The target is a four helix bundle protein from Bacteroidota.

Target sequence: MHNYKELKIWKKSMDLVENIFQLIANFPDSEKYGLIYQIKRSAISVPSNIAEGAGRNSNKDFSRFLSISKGSLNELNTQLIISYRLNFIDSKVLDQLDDTINEIHKMIYKFNQSLDFK

Starting nanobody, numbered sequentially along the chain: QLQLQESGPGLVKPSETLSLTCTVSGGSVSELGYYWGWIRQPPGKGLEWIGHILGTTLTSYNPSLENRVTISVDTSKNQFSLKLSSVTAADTAVYYCARSQRYNNKELIIDVRGQGTLVTVSS

Structure prediction before any mutation:
């Protein structure tokens, strides 16, 4: 069983959530129950599924939850592209977040390869 | 009320790194939706935007300076900082820290600014 708070993938994902909440604070209030809600859900889901997987006593289950986190990263990335096309964020912000998301993808991939399926 | 105060050396040698800190009081550098930034005014010239940071990692820098500038946040000290590397006499200016918020889809507006600190680059 892994202590999820020590995992670099969890820590990096928590930093991402914080940056996302900073960003969407500037979004129009009319999106509170629409785009903003969807972004919050996707962002929170990333570290939440890492933590859930780490709580399972099987590396196979852990790997399944890491796949759910990767899905949430793709969902979040899509929502950020939508935000850019609606002019809620600019291209520099989108590029920086895309780089962070890609880094987390790579870190999850490497971590997943290190898991020994028993 | 939120206040900003610059601190750091007033004299920096050419080729070295200019390093300034802005202390936030009466509020939190972690407050959502605010941009924490730096501007400067060289002698006899207008204000020049250096850059800003949203959150702890979302930076935007003046393209003419971006390869020499780092802006960072220290939430534990309620501070944010500027580092400008490889300085020359052209970097002599009054430096201001500032808080900004989004005015519209394309523009930020400064709503709090420090009093400014003169930094001289001289051999």
């Amino acid at each position: 069983m892994h202590n999820y708070k020590e995992l670099k993938i969890w820590k990096k994902s928590m930093d991402l959530v914080e940056n996302i909440f900073q960003l969407i604070a500037n979004f129009p209030d009319s999106e509170k129950y629409g785009l903003i809600y969807q972004i919050k859900r996707s962002a929170i889901s990333v570290p939440s599924n890492i933590a859930e997987g780490a709580g399972r006593n099987s590396n196979k289950d852990f790997s399944r939850f890491l796949s759910i986190s990767k899905g949430s990263l793709n969902e979040l990335n899509t929502q950020l592209i939508i935000s850019y096309r609606l002019n809620f964020i600019d291209s520099k912000v989108l590029d920086q977040l895309d780089d962070t998301i890609n880094e987390i993808h790579k870190m999850i991939y490497k971590f997943n390869q290190s898991l020994d399926f028993k | 009320q939120l206040q900003l105060q610059e601190s750091g050396p007033g004299l920096v040698k050419p080729s070295e790194t200019l390093s300034l800190t802005c202390t936030v009081s009466g509020g939190s550098v972690s407050e959502l939706g605010y941009y924490w930034g730096w501007i400067r005014q060289p002698p006899g010239k207008g204000l020049e935007w250096i850059g800003h940071i949203l959150g702890t990692t979302l930076t935007s820098y003046n393209p003419s300076l971006e390869n020499r500038v780092t802006i960072s946040v220290d939430t534990s000290k309620n501070q944010f900082s500027l580092k400008l590397s490889s300085v020359t006499a052209a970097d002599t200016a009054v430096y201001y820290c500032a808080r900004s918020q989004r005015y519209n889809n394309k523009e930020l507006i400064i709503d709090v600014r420090g009093q400014g600190t003169l930094v001289t680059v001289s051999s």

All structures and binding outcomes here are computed predictions, not measurements.

## Design 1: K106T

Binder residue K106, in CDR3, becomes threonine. The starting design cannot be placed reliably on the target, so the lysine's contacts are unknown. The mutation is predicted to be neutral and is not kept. Placement remains uncertain with threonine, leaving no contacts to interpret.

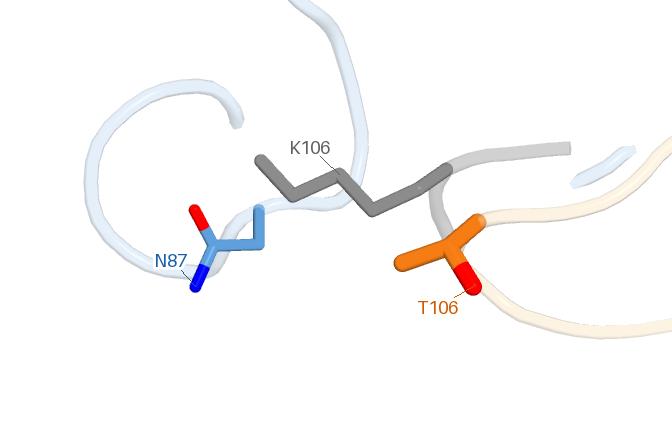
K106T near target N87, with the old side chain in gray, the new one in orange and the target in blue. Only one of the repeated predictions is pictured each time, with dashes for its possible hydrogen bonds; the text counts only contacts that most of the models share.

## Design 2: S30T

In CDR1 of the starting design, S30, whose contacts are also unknown, becomes threonine. Predicted affinity is about the same, and serine stays. The modelled T30 hydrogen bonds to target Q22 through its backbone, an interaction that does not directly use the added methyl group.

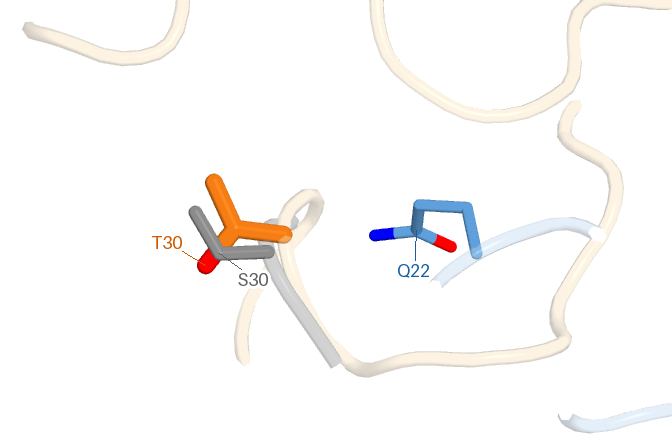
S30T beside target Q22.

## Design 3: Q101R

Arginine replaces Q101 in CDR3, which has no assignable partner in the starting design. The result is a predicted gain, and this becomes the best design so far. R101 hydrogen bonds to the backbone of target A25. Carbonyls near the end of a helix are good acceptors for arginine, so this bond may help settle the nanobody in one position.

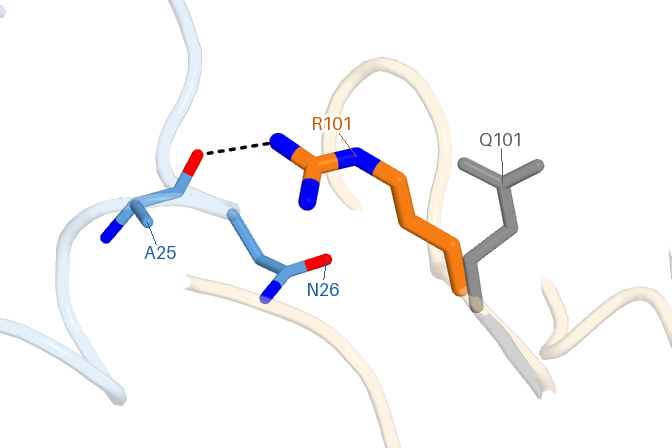
Q101R with target A25 and N26.

## Design 4: G33D

G33 in CDR1, whose backbone hydrogen bonds to target Q22 and N26, becomes aspartate. This design is predicted to bind far more weakly than the Q101R design and is dropped. It has no dependable binding position. The backbone probably approaches the target too closely here to leave room for a side chain, or needs a conformation that favors glycine.

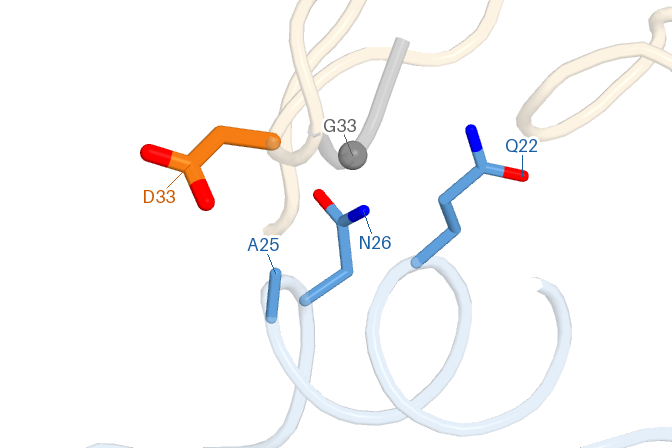
G33D with target Q22, A25 and N26.

## Design 5: L58S

L58 in CDR2 rests against target N19 and L97 and is mutated to serine. Predicted affinity decreases sharply, so leucine stays. The modelled complex becomes uncertain, plausibly because a small polar group cannot replace leucine's nonpolar contact with target L97.

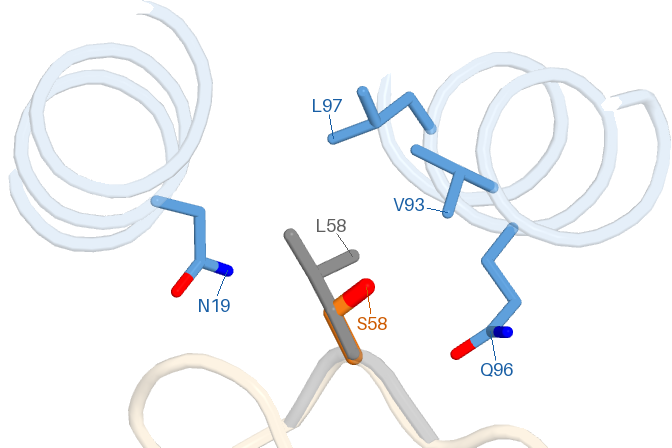
L58S laid onto the earlier design's pose, with target N19, V93, Q96 and L97.

## Design 6: L54T

Threonine replaces L54, a CDR2 residue that lies against target Q22 and L23. The predicted loss is large, and the mutation is discarded. No clear binding mode emerges. Threonine is shorter, more polar and branched close to the backbone, so it likely fails to cover the surface that leucine reaches.

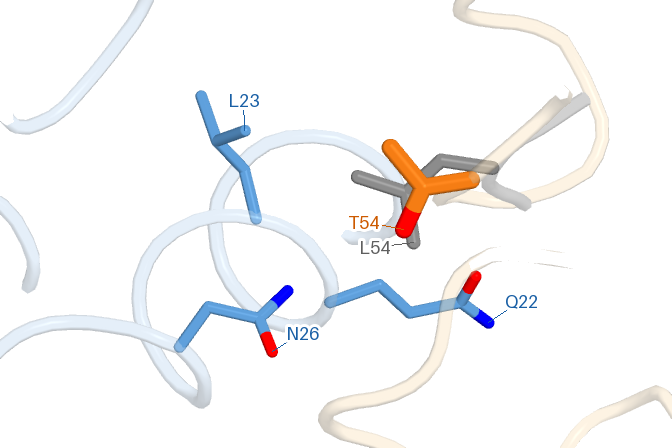
L54T with target Q22, L23 and N26.

## Design 7: L58T and N105W

Binder L58, in contact with target N19 and L97, becomes threonine. In CDR3, tryptophan replaces N105, which touches target P28 and F88 and hydrogen bonds to the backbone of N87. The pair is predicted to be strongly deleterious, and neither is kept. The new contacts cannot be established. Given L58S, losing the leucine could be explanation enough, but the effect of the bulky tryptophan is not isolated.

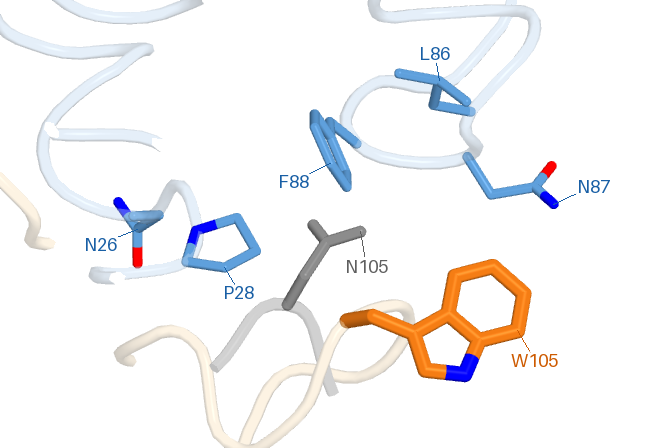
N105W laid onto the earlier design's pose, with target P28, N87 and F88 among the residues shown.

## Design 8: L58Q

Glutamine takes the place of binder L58 against target N19 and L97. The design is predicted to bind much more weakly than the best design so far and is set aside. Its orientation on the target is unresolved. Glutamine has more reach than serine or threonine, which suggests that length alone cannot stand in for leucine's shape and nonpolar character.

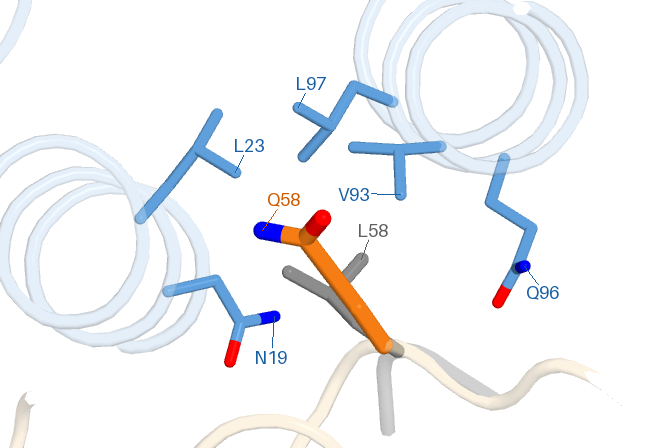
L58Q superimposed on the earlier design's pose, with target N19, L23, V93, Q96 and L97.

## Design 9: G33Y

Binder G33, with its backbone bonds to target Q22 and N26, becomes tyrosine. A large predicted loss follows, and glycine is retained. The variant has no reliable placement. A small acid and a large aromatic now fare alike, which points to a need for glycine's size or flexibility more than to a problem with charge.

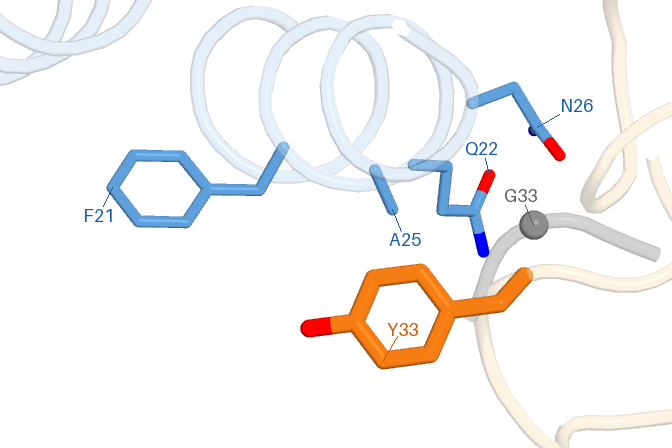
G33Y with target F21, Q22, A25 and N26.

## Design 10: S60N

S60 in CDR2 has no consistent contact with the target and is changed to asparagine. Predicted affinity increases, so S60N joins Q101R in the best design so far. N60 only grazes target D90 and K92, but its neighbors gain contacts. Binder T56 and T59 hydrogen bond to target N19 and Q96 respectively, and binder L58 meets target L23. The benefit may therefore be indirect, through better seating of CDR2.

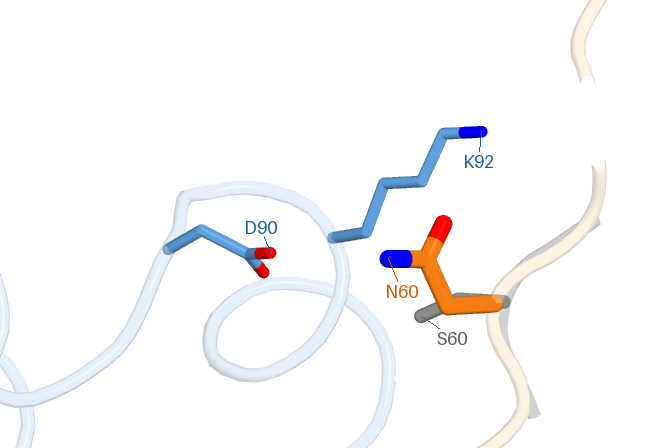
S60N near target D90 and K92.

## Design 11: N105L

Binder N105, which now leans on target P28, becomes leucine. The mutation is predicted to be beneficial and is carried forward. L105 makes only light contact with target N87 and F88. Elsewhere, the backbone of binder T57 gains a hydrogen bond to target N19, while that of binder R102 loses one to target N26. A nonpolar residue may suit the surroundings of F88, but these mixed changes do not clearly explain the result.

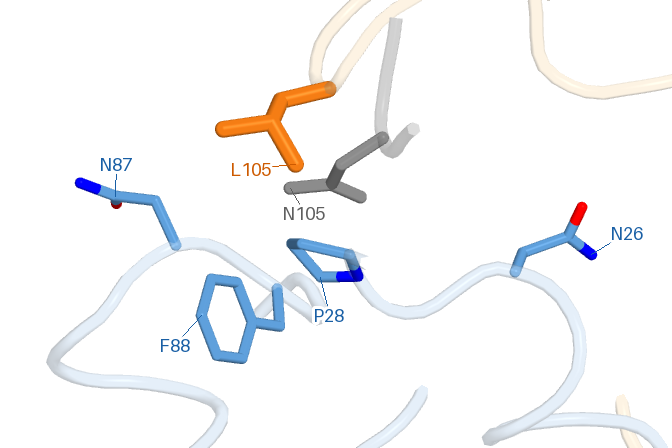
N105L with target N26, P28, N87 and F88.

## Design 12: T57K

Lysine replaces T57 in CDR2, which sits against target N19 and hydrogen bonds to it through both side chain and backbone. Predicted binding is essentially unchanged, and the mutation is not adopted. K57 keeps the backbone bond, gives up the side-chain contacts and brings its positive charge close to target K12. That this is tolerated suggests that threonine's side chain contributes little.

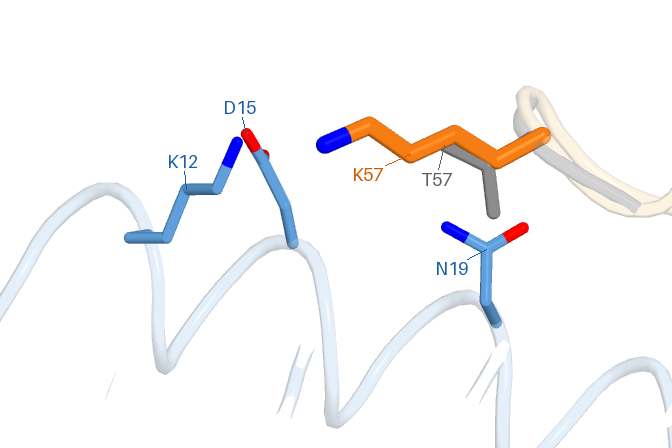
T57K with target K12, D15 and N19.

## Design 13: L58R

Binder L58, in contact with target L23 and L97 in the best design so far, is mutated to arginine. Predicted affinity decreases steeply, and leucine remains. The nanobody loses its well-defined position, probably because a long, charged side chain is costly to bury against the target's leucines.

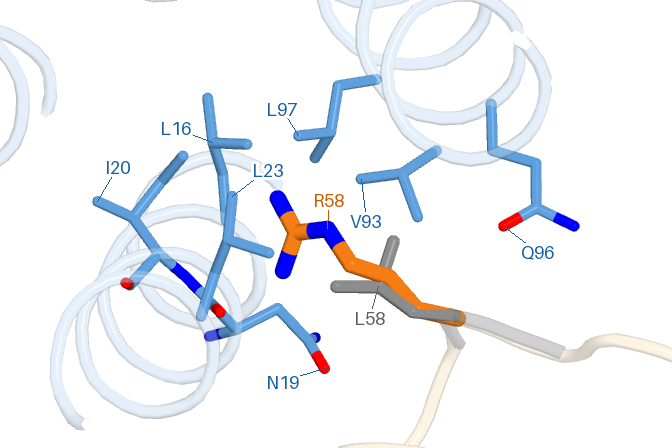
L58R laid onto the earlier design's pose, amid target residues including N19, L23, V93 and L97.

## Design 14: E31S

E31 in CDR1, which just brushes target Q22, becomes serine. This is predicted to be neutral, so the best design so far stands. S31 has the same marginal contact with Q22, and neither the length nor the charge of glutamate appears to matter much here.

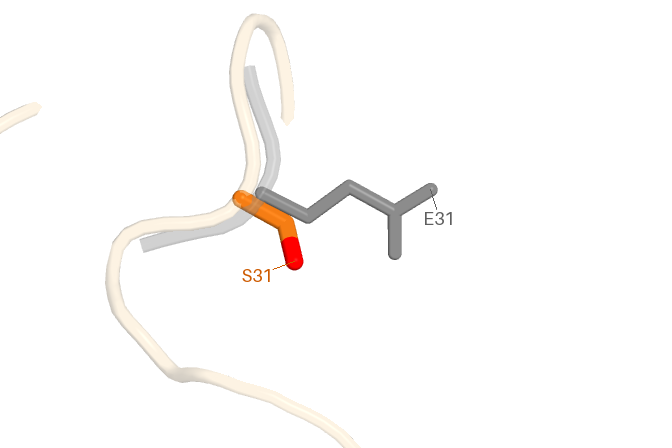
E31S, with no target residue near enough to be drawn.

## Design 15: T57Y and R102K

Binder T57, which touches and hydrogen bonds to target N19, becomes tyrosine. In CDR3, R102 lies against target N26 and becomes lysine. This design is predicted to bind far more tightly, and both mutations are carried forward.

Y57 keeps the backbone bond to target N19, spreads across D15, N19, L97 and T100, and hydrogen bonds to T100. K102 contacts target N26 as the arginine does. Binder T56 also gains a hydrogen bond to target D15, while binder L58 loses contact with target L23. The contacts suggest that a ring bridging two target helices helps, but neither mutation is tested alone, so the predicted gain belongs to the pair.

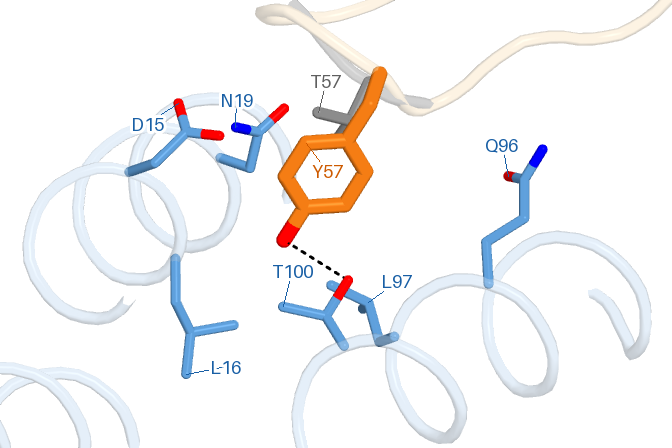
T57Y with target D15, L16, N19, Q96, L97 and T100.

## Design 16: L58M

Methionine replaces binder L58, whose partner is now target L97. The mutation is predicted to be highly deleterious and is rejected. No trustworthy arrangement of the complex remains. Methionine is nonpolar and similar in size, so hydrophobicity alone seems insufficient. Together with the serine, threonine, glutamine and arginine variants, it suggests that the site depends on leucine's particular branched shape.

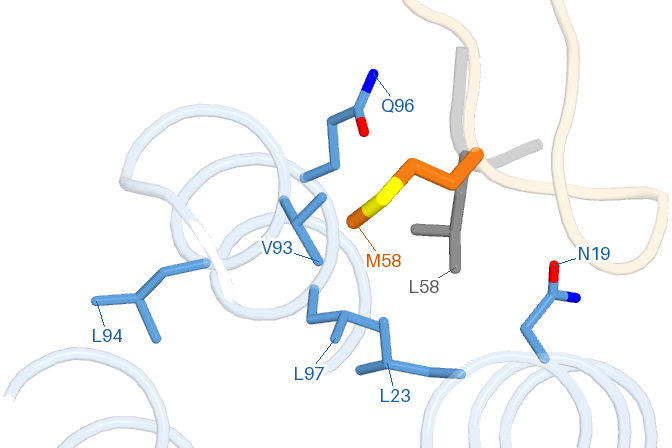
L58M superimposed on the earlier design's pose, amid target residues including L23, V93, L94 and L97.

## Design 17: N60Q

Binder N60, in faint contact with target K92, is lengthened to glutamine. Predicted affinity hardly moves, and asparagine is kept. Q60 has no persistent target partner, which fits the idea that direct contact matters little at this position.

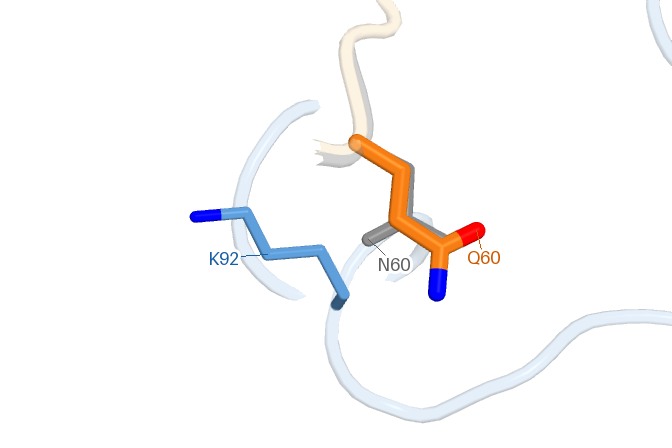
N60Q near target K92.

## What the predictions favor

The best design overall is design 15, which carries T57Y, S60N, Q101R, R102K and N105L. It is predicted to bind far more tightly than the starting nanobody, and its interface is modelled with confidence.

Final sequence: QLQLQESGPGLVKPSETLSLTCTVSGGSVSELGYYWGWIRQPPGKGLEWIGHILGTYLTNYNPSLENRVTISVDTSKNQFSLKLSSVTAADTAVYYCARSRKYNLKELIIDVRGQGTLVTVSS

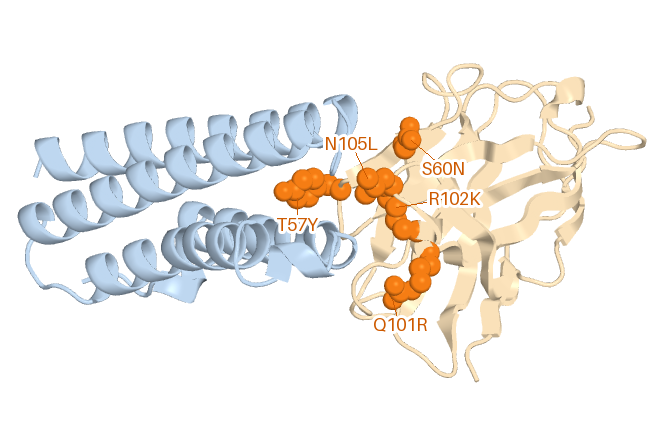
The whole final complex, with the target in pale blue, the binder in pale orange and side chains that differ from the start as orange spheres.

The predictions favor a binder whose CDR2 spans two helical stretches of the target, D15 to N26 and K92 to T100. On the binder, L54 covers target Q22 and L23, L58 meets target L97, and Y57 reaches both helices, although the tyrosine's predicted benefit is seen only alongside K102, which rests on target N26. Small hydroxyl-bearing residues supply the flanking hydrogen bonds, from T56 to target D15 and N19 and from T59 to target Q96. CDR1 works largely through its backbone, bonding to target Q22 from S30 and to Q22 and N26 from G33, while its L32 lies against target F21 and Q22.

Arginine at binder position 101, asparagine at 60 and leucine at 105 each bring a predicted gain, though none is a main contact in the final complex and glutamine serves about as well at 60. Position 31 accepts glutamate or serine. The changes to avoid are adding a side chain at 33, trading L54 for a short polar residue, and replacing L58, where even methionine brings a large predicted loss.